The target, a fibronectin type-III domain-containing protein from Amniota: MSGANSKSLAFTGVLLSCLETILSANTAPDIPVIDQAYSKLSNSITVEWRAVPGATNYMLTAQDGDSFVETIVKSSPGTVTGLKPATLYRITVRSINSGGKSQPSPFRKVKTGGLSKSYVKFCMLL

The starting binder, an antibody Fv: VH: QVQLVQSGAEVKKPGASVKVSCKASGYTFTDSVINWVRQAPGQGLEWIGWINPNNGNTKYNEKFKGRVTMTRDTSISTAYMELSRLRSDDTAVYYCATRAKVGDSSGYYWGQGTLVTVSS VL: DIQMTQSPSSLSASVGDRVTITCKASQNYQGYYAWFQQKPGKAPKALIYSDNKLQSGVPSRFSGSGSGTDFTLTISSLQPEDFATYYCQQNFEGTWTFGQGTKLEIK

Heavy and light chain residues carry the prefixes H: and L:, and target residues carry none. Numbering is sequential along each chain and follows no antibody scheme.

The site spans several strands and the loops beside them. It includes an acidic turn, D64, G65 and D66, flanked by Q63 and F68; the basic strand residues R90 and R94; and a loop running from Q103 to F107. The starting binder meets it mostly through the light chain.

Every structure and outcome here is a prediction, with no experimental affinity measurement behind it. Each mutant is built from and compared with the reference, the best design so far.

Q: What happens with N to H at position H:35, in CDR-H1?

A: Predicted affinity rises. H:N35 only grazes D66, whereas histidine rests against it and forms a hydrogen bond. The larger side chain probably brings a donor within reach of the carboxylate. L:Y32 also gains a hydrogen bond to the G65 backbone, though some contacts go, including that of H:W50 with F68. This mutant becomes the reference.

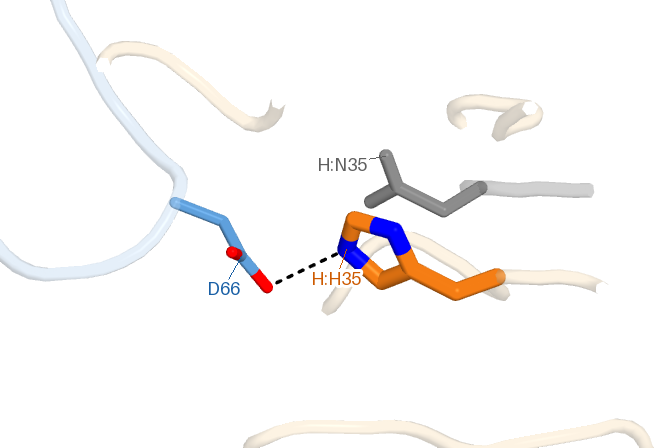
N to H at position H:35 beside D66, with the old side chain gray, the new one orange and target residues blue. Each close-up shows one of several predicted models, with close polar atoms joined by dashes; the text goes by what most predictions agree on, which may be fewer bonds.

Q: What does D to T at position L:51, in CDR-L2, do?

A: The modelled interaction gets much weaker, and the mutant cannot be placed reliably on the target. L:D51 forms a salt bridge with R90. Neutral threonine cannot supply that charge pairing, which is the likely cause. The reference stands.

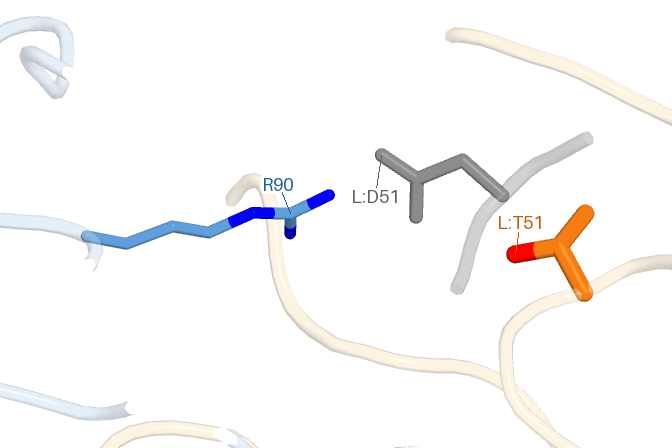
D to T at position L:51, shown with R90.

Q: How about G to Q at position L:31, in CDR-L1?

A: Predicted affinity falls sharply, and no trustworthy complex emerges. L:G31 hydrogen-bonds to R90 through its backbone. Glutamine has the same backbone groups, so the trouble may be the bulk of its side chain, or a loop shape that only glycine adopts easily. The glycine stays.

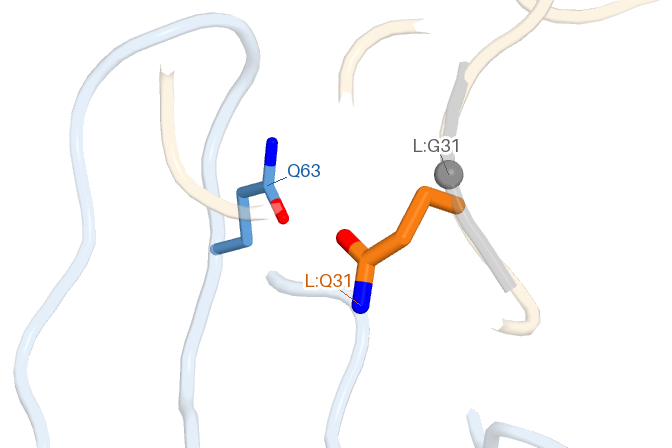
G to Q at position L:31, shown with Q63.

Q: What follows from N to M at position L:28 together with Y to S at position L:29, both in CDR-L1?

A: A large fall in predicted affinity follows, with the binding mode left uncertain. In the reference, L:Y29 lies against Q103 and P104, while L:N28 just brushes them. Serine gives up the broad aromatic surface, and methionine might disturb the loop, but their effects cannot be separated. Neither is kept.

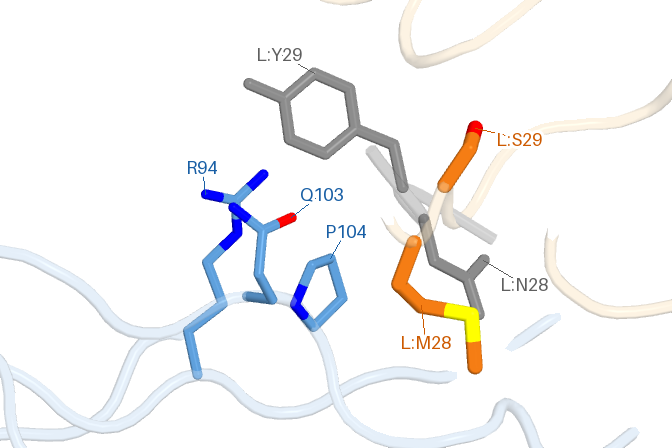
N to M at position L:28 and Y to S at position L:29, laid onto the earlier design's pose near R94, Q103 and P104.

Q: What about R to L at position H:99, in CDR-H3, with Y to H at position L:33, in CDR-L1?

A: The modelled interaction gets stronger. H:R99 rests on G65, whereas leucine only skims G65 and D66, and neither residue at L:33 makes a lasting target contact. Elsewhere, L:Q30 gains a backbone hydrogen bond to Q63 and L:E93 leaves T61. These contacts do not clearly explain the gain, and neither change can claim it alone. Both enter the reference.

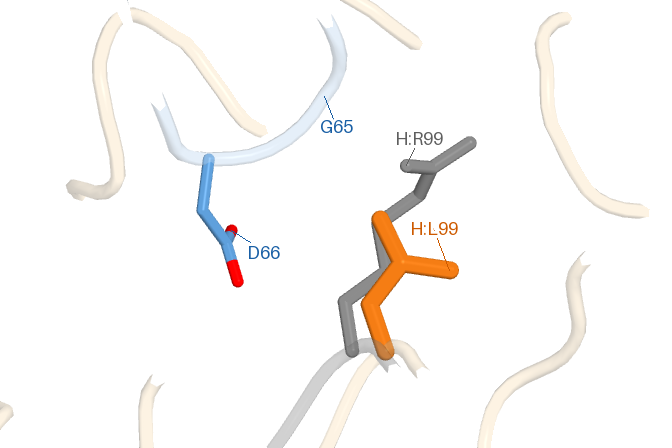
R to L at position H:99, shown with G65 and D66.

Q: How does S to W at position L:50, in CDR-L2, fare?

A: Predicted affinity falls. The serine sits at the fringe of R90, while tryptophan lies against G65. Other residues pick up contacts with D66, P104 and T61, but L:Q30 loses its backbone hydrogen bond to Q63. The large ring may nudge the binder out of position, so that more contact does not mean a better fit. Serine is retained.

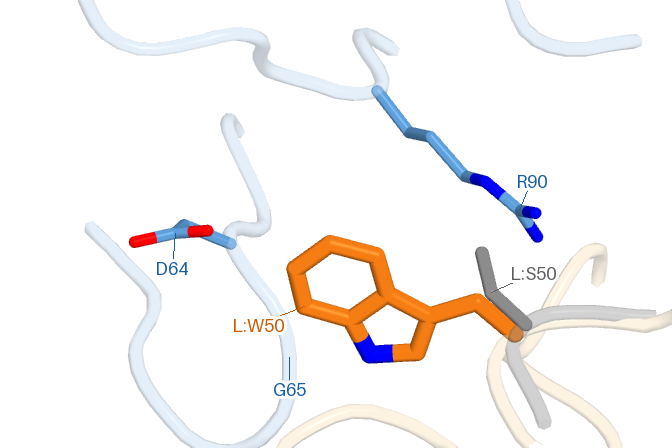
S to W at position L:50, shown with D64, G65 and R90.

Q: What comes of Y to F at position L:32, in CDR-L1, plus E to D at position L:93, in CDR-L3?

A: The modelled interaction becomes far weaker. L:Y32 hydrogen-bonds to the backbone of Q63 and G65. Phenylalanine, lacking the hydroxyl, keeps the ring against Q63, G65 and R90 but loses those bonds and the contact with D64. At L:93, aspartate gives up contact with F68 for a salt bridge to R94 and a backbone hydrogen bond to Q63, and remains near the like-charged E70. The missing hydroxyl is a plausible cause, though either change could contribute. Both are dropped.

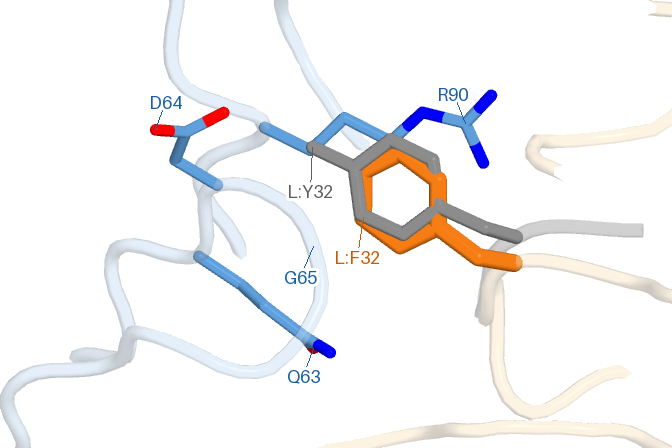
Y to F at position L:32, shown with Q63, D64, G65 and R90.

Q: And F to E at position L:92, in CDR-L3?

A: Predicted affinity falls steeply. L:F92 lies against Q63, while glutamate forms a salt bridge with R94. Although some neighbouring contacts appear, the hydrogen bonds from L:Q30 to Q63 and from L:Y32 to G65 vanish, and L:E93 leaves F68. An added charge pair apparently cannot make up for the lost ring and the rearrangement around it. The reference is unchanged.

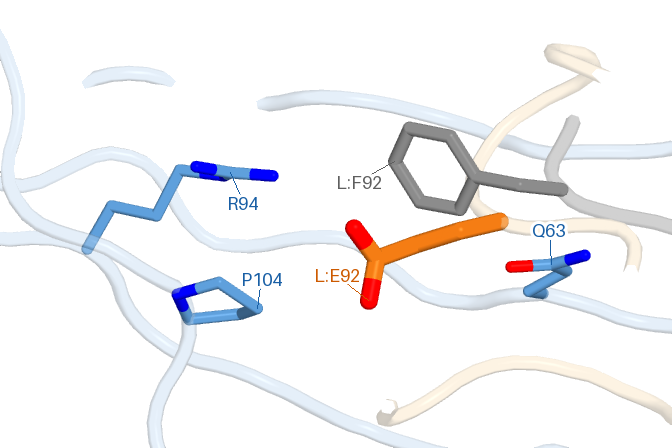
F to E at position L:92, shown with Q63, R94 and P104.

Q: What happens when L to R at position H:99 is paired with Y to F at position L:32?

A: The modelled interaction gets much weaker, and no dependable placement is found. The mutant restores the starting arginine where leucine skims G65 and D66, and removes the hydroxyl with which L:Y32 can bond to the target backbone. Either could be responsible, and neither is carried forward.

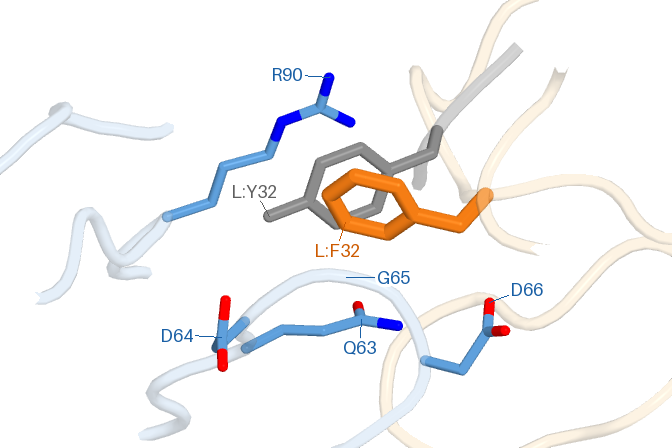
Y to F at position L:32, shown with Q63, D64, G65, D66 and R90.

Q: What does G to R at position L:31 bring?

A: It brings a large fall in predicted affinity, with no credible bound structure. Arginine would put a positive charge near R90, the partner of the glycine backbone. Neutral glutamine fares badly here too, however, so lack of room or backbone strain better fits both results. Glycine remains.

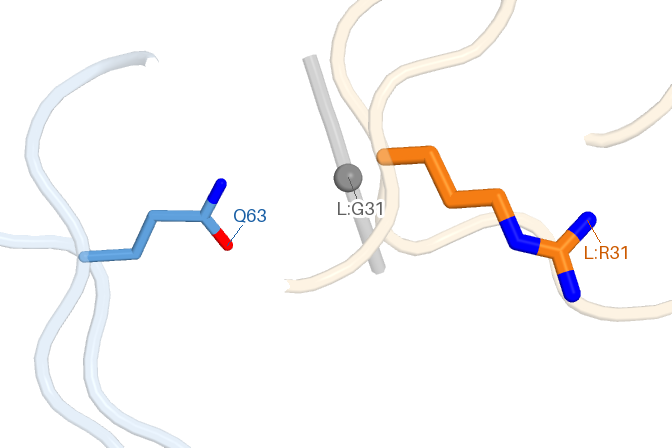
G to R at position L:31, shown with Q63.

Q: What is the effect of H to N at position H:35?

A: Predicted affinity falls a long way. Back at the starting asparagine, the hydrogen bond to D66 is gone and only a glancing contact remains. The bonds from L:Y32 to G65 and from L:Q30 to Q63 go too. Tested alone in both directions, histidine is favored, perhaps because holding D66 steadies the whole turn against the binder. It stays in the reference.

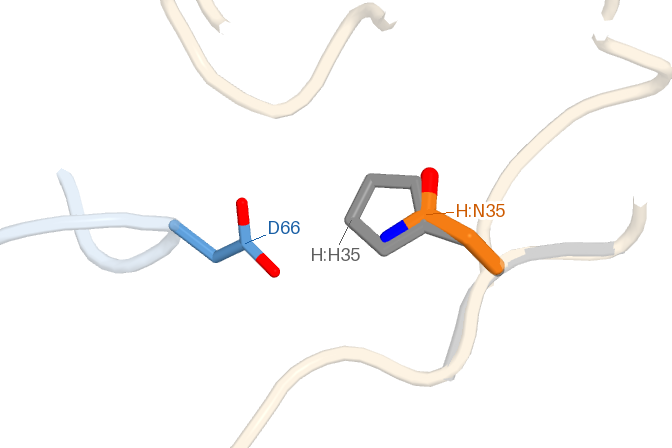
H to N at position H:35 beside D66, with the old binder laid onto the new pose.

Q: How does V to Y at position H:33, in CDR-H1, turn out?

A: The modelled interaction gets stronger. Valine and tyrosine both rest against D66, but the ring offers a broader surface. Across the interface, L:S50 gains a hydrogen bond to R90, which suggests that the binder settles a little differently. This mutant is the new reference.

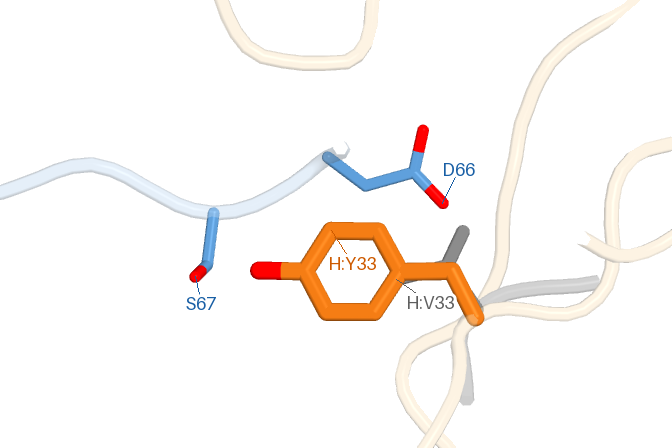
V to Y at position H:33, shown with D66 and S67.

Q: What about Q to N at position L:30, in CDR-L1, with Y to F at position L:32?

A: Predicted affinity falls heavily. L:Q30 stretches along T92 and P104 through F107, with hydrogen bonds to Q63 and the F107 backbone. The shorter asparagine only contacts F107 and bonds to the S105 backbone. Phenylalanine again loses the bonds to Q63 and G65, and a salt bridge from H:K101 to D64 also disappears. Both positions give up contacts, so the cost cannot be assigned to one. Neither change is kept.

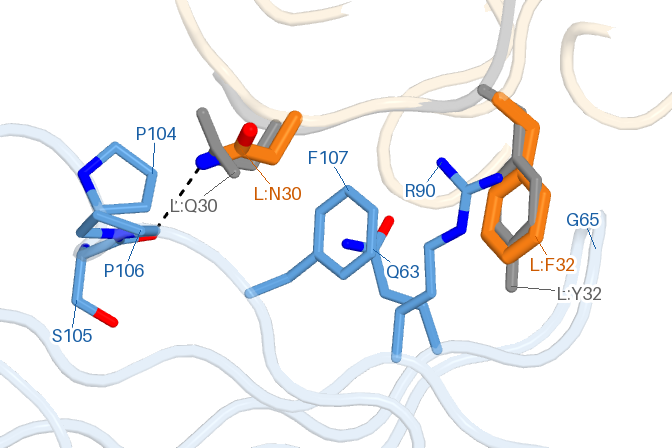
Q to N at position L:30 and Y to F at position L:32, shown with Q63, G65, R90 and P104 through F107.

Q: With H:Y33 now present, what do L to R at position H:99 and Y to F at position L:32 do?

A: The modelled interaction gets weaker, though less drastically than with this pair before, and the mutant can now be placed. Arginine rests on G65, as leucine does in this reference. Phenylalanine keeps the ring contacts but not the hydrogen bonds, and the links from H:K101 to D64 and from L:Q30 to Q63 are lost. H:Y33 may cushion the loss, but the reference holds.

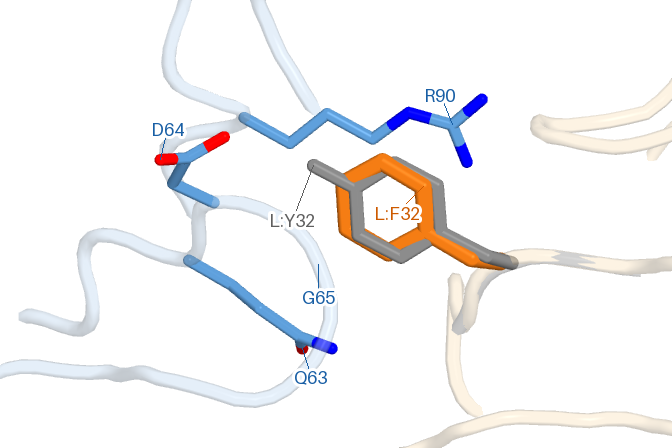
Y to F at position L:32, shown with Q63, D64, G65 and R90.

Q: What results from K to P at position H:101, in CDR-H3, and N to I at position L:91, in CDR-L3?

A: Predicted affinity is much lower. H:K101 pairs with D64, despite lying near the positive K84, whereas proline makes no lasting contact. Isoleucine touches D66 but cannot hydrogen-bond to it as L:N91 does, and the backbone bond between L:G94 and D66 goes as well. The acidic turn losing polar partners is a likely explanation, although the changes are not tested apart. Both are discarded.

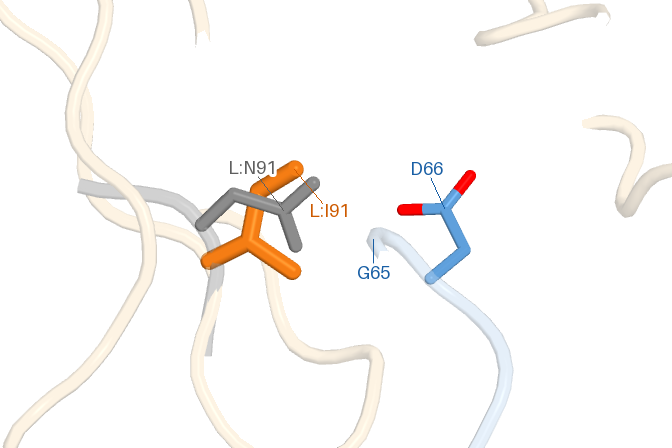
N to I at position L:91, shown with G65 and D66.

Q: What if N to W at position L:28 is combined with E to R at position L:93?

A: The modelled interaction gets far weaker, and the mutant's position on the target is unresolved. L:N28 only brushes Q103 and P104, and L:E93 lies against F68 near the like-charged E70. Arginine might suit E70 but could be repelled by R94, while tryptophan could crowd the loop. The contacts cannot settle which matters, and the reference stands.

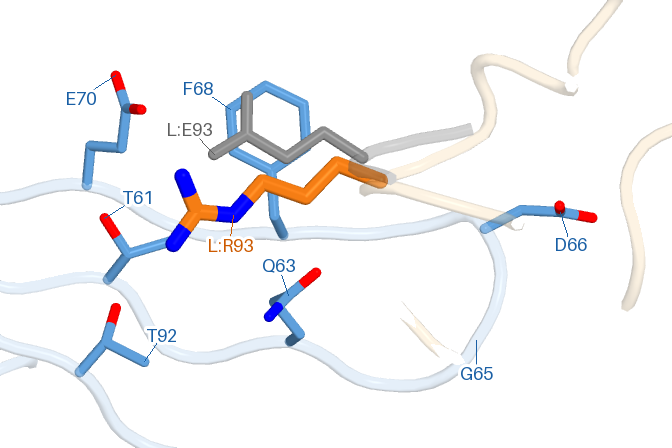
E to R at position L:93, laid onto the earlier design's pose near T61, Q63, G65, D66, F68, E70 and T92.

Q: How does Q to S at position L:30 fare?

A: Predicted affinity falls sharply. Like asparagine, serine contacts F107 and bonds to the S105 backbone, but gives up Q63, T92, P104, P106 and the bond to the F107 backbone. Because this change comes alone, it shows that the predictions favor glutamine here, probably for its reach. Glutamine is kept.

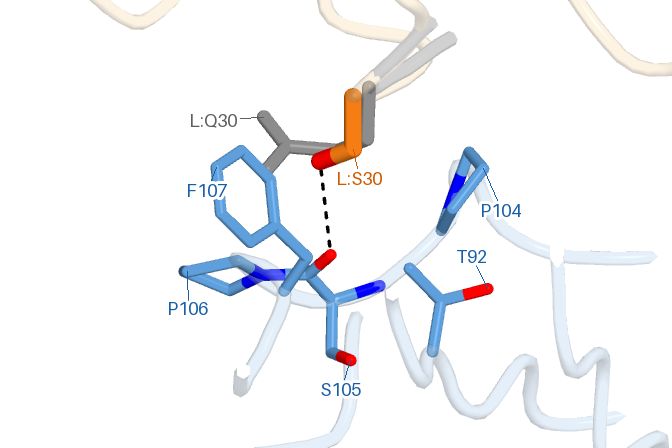
Q to S at position L:30, shown with T92 and P104 through F107.

The best design overall has much higher predicted affinity than the start and a confidently modelled interface. It carries V to Y at position H:33, N to H at position H:35, R to L at position H:99 and Y to H at position L:33.

Its sequence: VH: QVQLVQSGAEVKKPGASVKVSCKASGYTFTDSYIHWVRQAPGQGLEWIGWINPNNGNTKYNEKFKGRVTMTRDTSISTAYMELSRLRSDDTAVYYCATLAKVGDSSGYYWGQGTLVTVSS VL: DIQMTQSPSSLSASVGDRVTITCKASQNYQGYHAWFQQKPGKAPKALIYSDNKLQSGVPSRFSGSGSGTDFTLTISSLQPEDFATYYCQQNFEGTWTFGQGTKLEIK

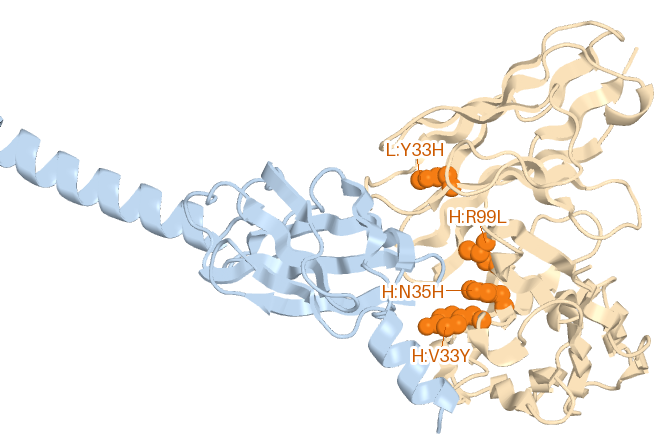
The final complex, with the target pale blue, the binder pale orange and side chains that differ from the start as orange spheres.

So what does this target want? At the acidic turn, the predictions favor surrounding D66 with hydrogen-bond partners, namely H:H35, L:N91, L:W96 and the L:G94 backbone, with an aromatic ring at H:33 alongside. The histidine and the ring each have support from single changes. Tyrosine at L:32 bonds to the Q63 and G65 backbone, and lysine at H:101 pairs with D64. Both seem worth keeping, though they are only ever changed in combination, as are H:L99 and L:H33.

Around R90, the predictions favor an acid at L:51, glycine at L:31 and a small polar residue at L:50. Along P104 to F107 they favor the length of glutamine at L:30, and at L:92 they prefer phenylalanine to glutamate.

They disfavor adding bulk at L:31 or L:50, shortening L:30, neutralizing L:51 and stripping polar groups from around the acidic turn. A new salt bridge to R94 does not rescue either mutant that gains one, so judge each added contact by what it displaces.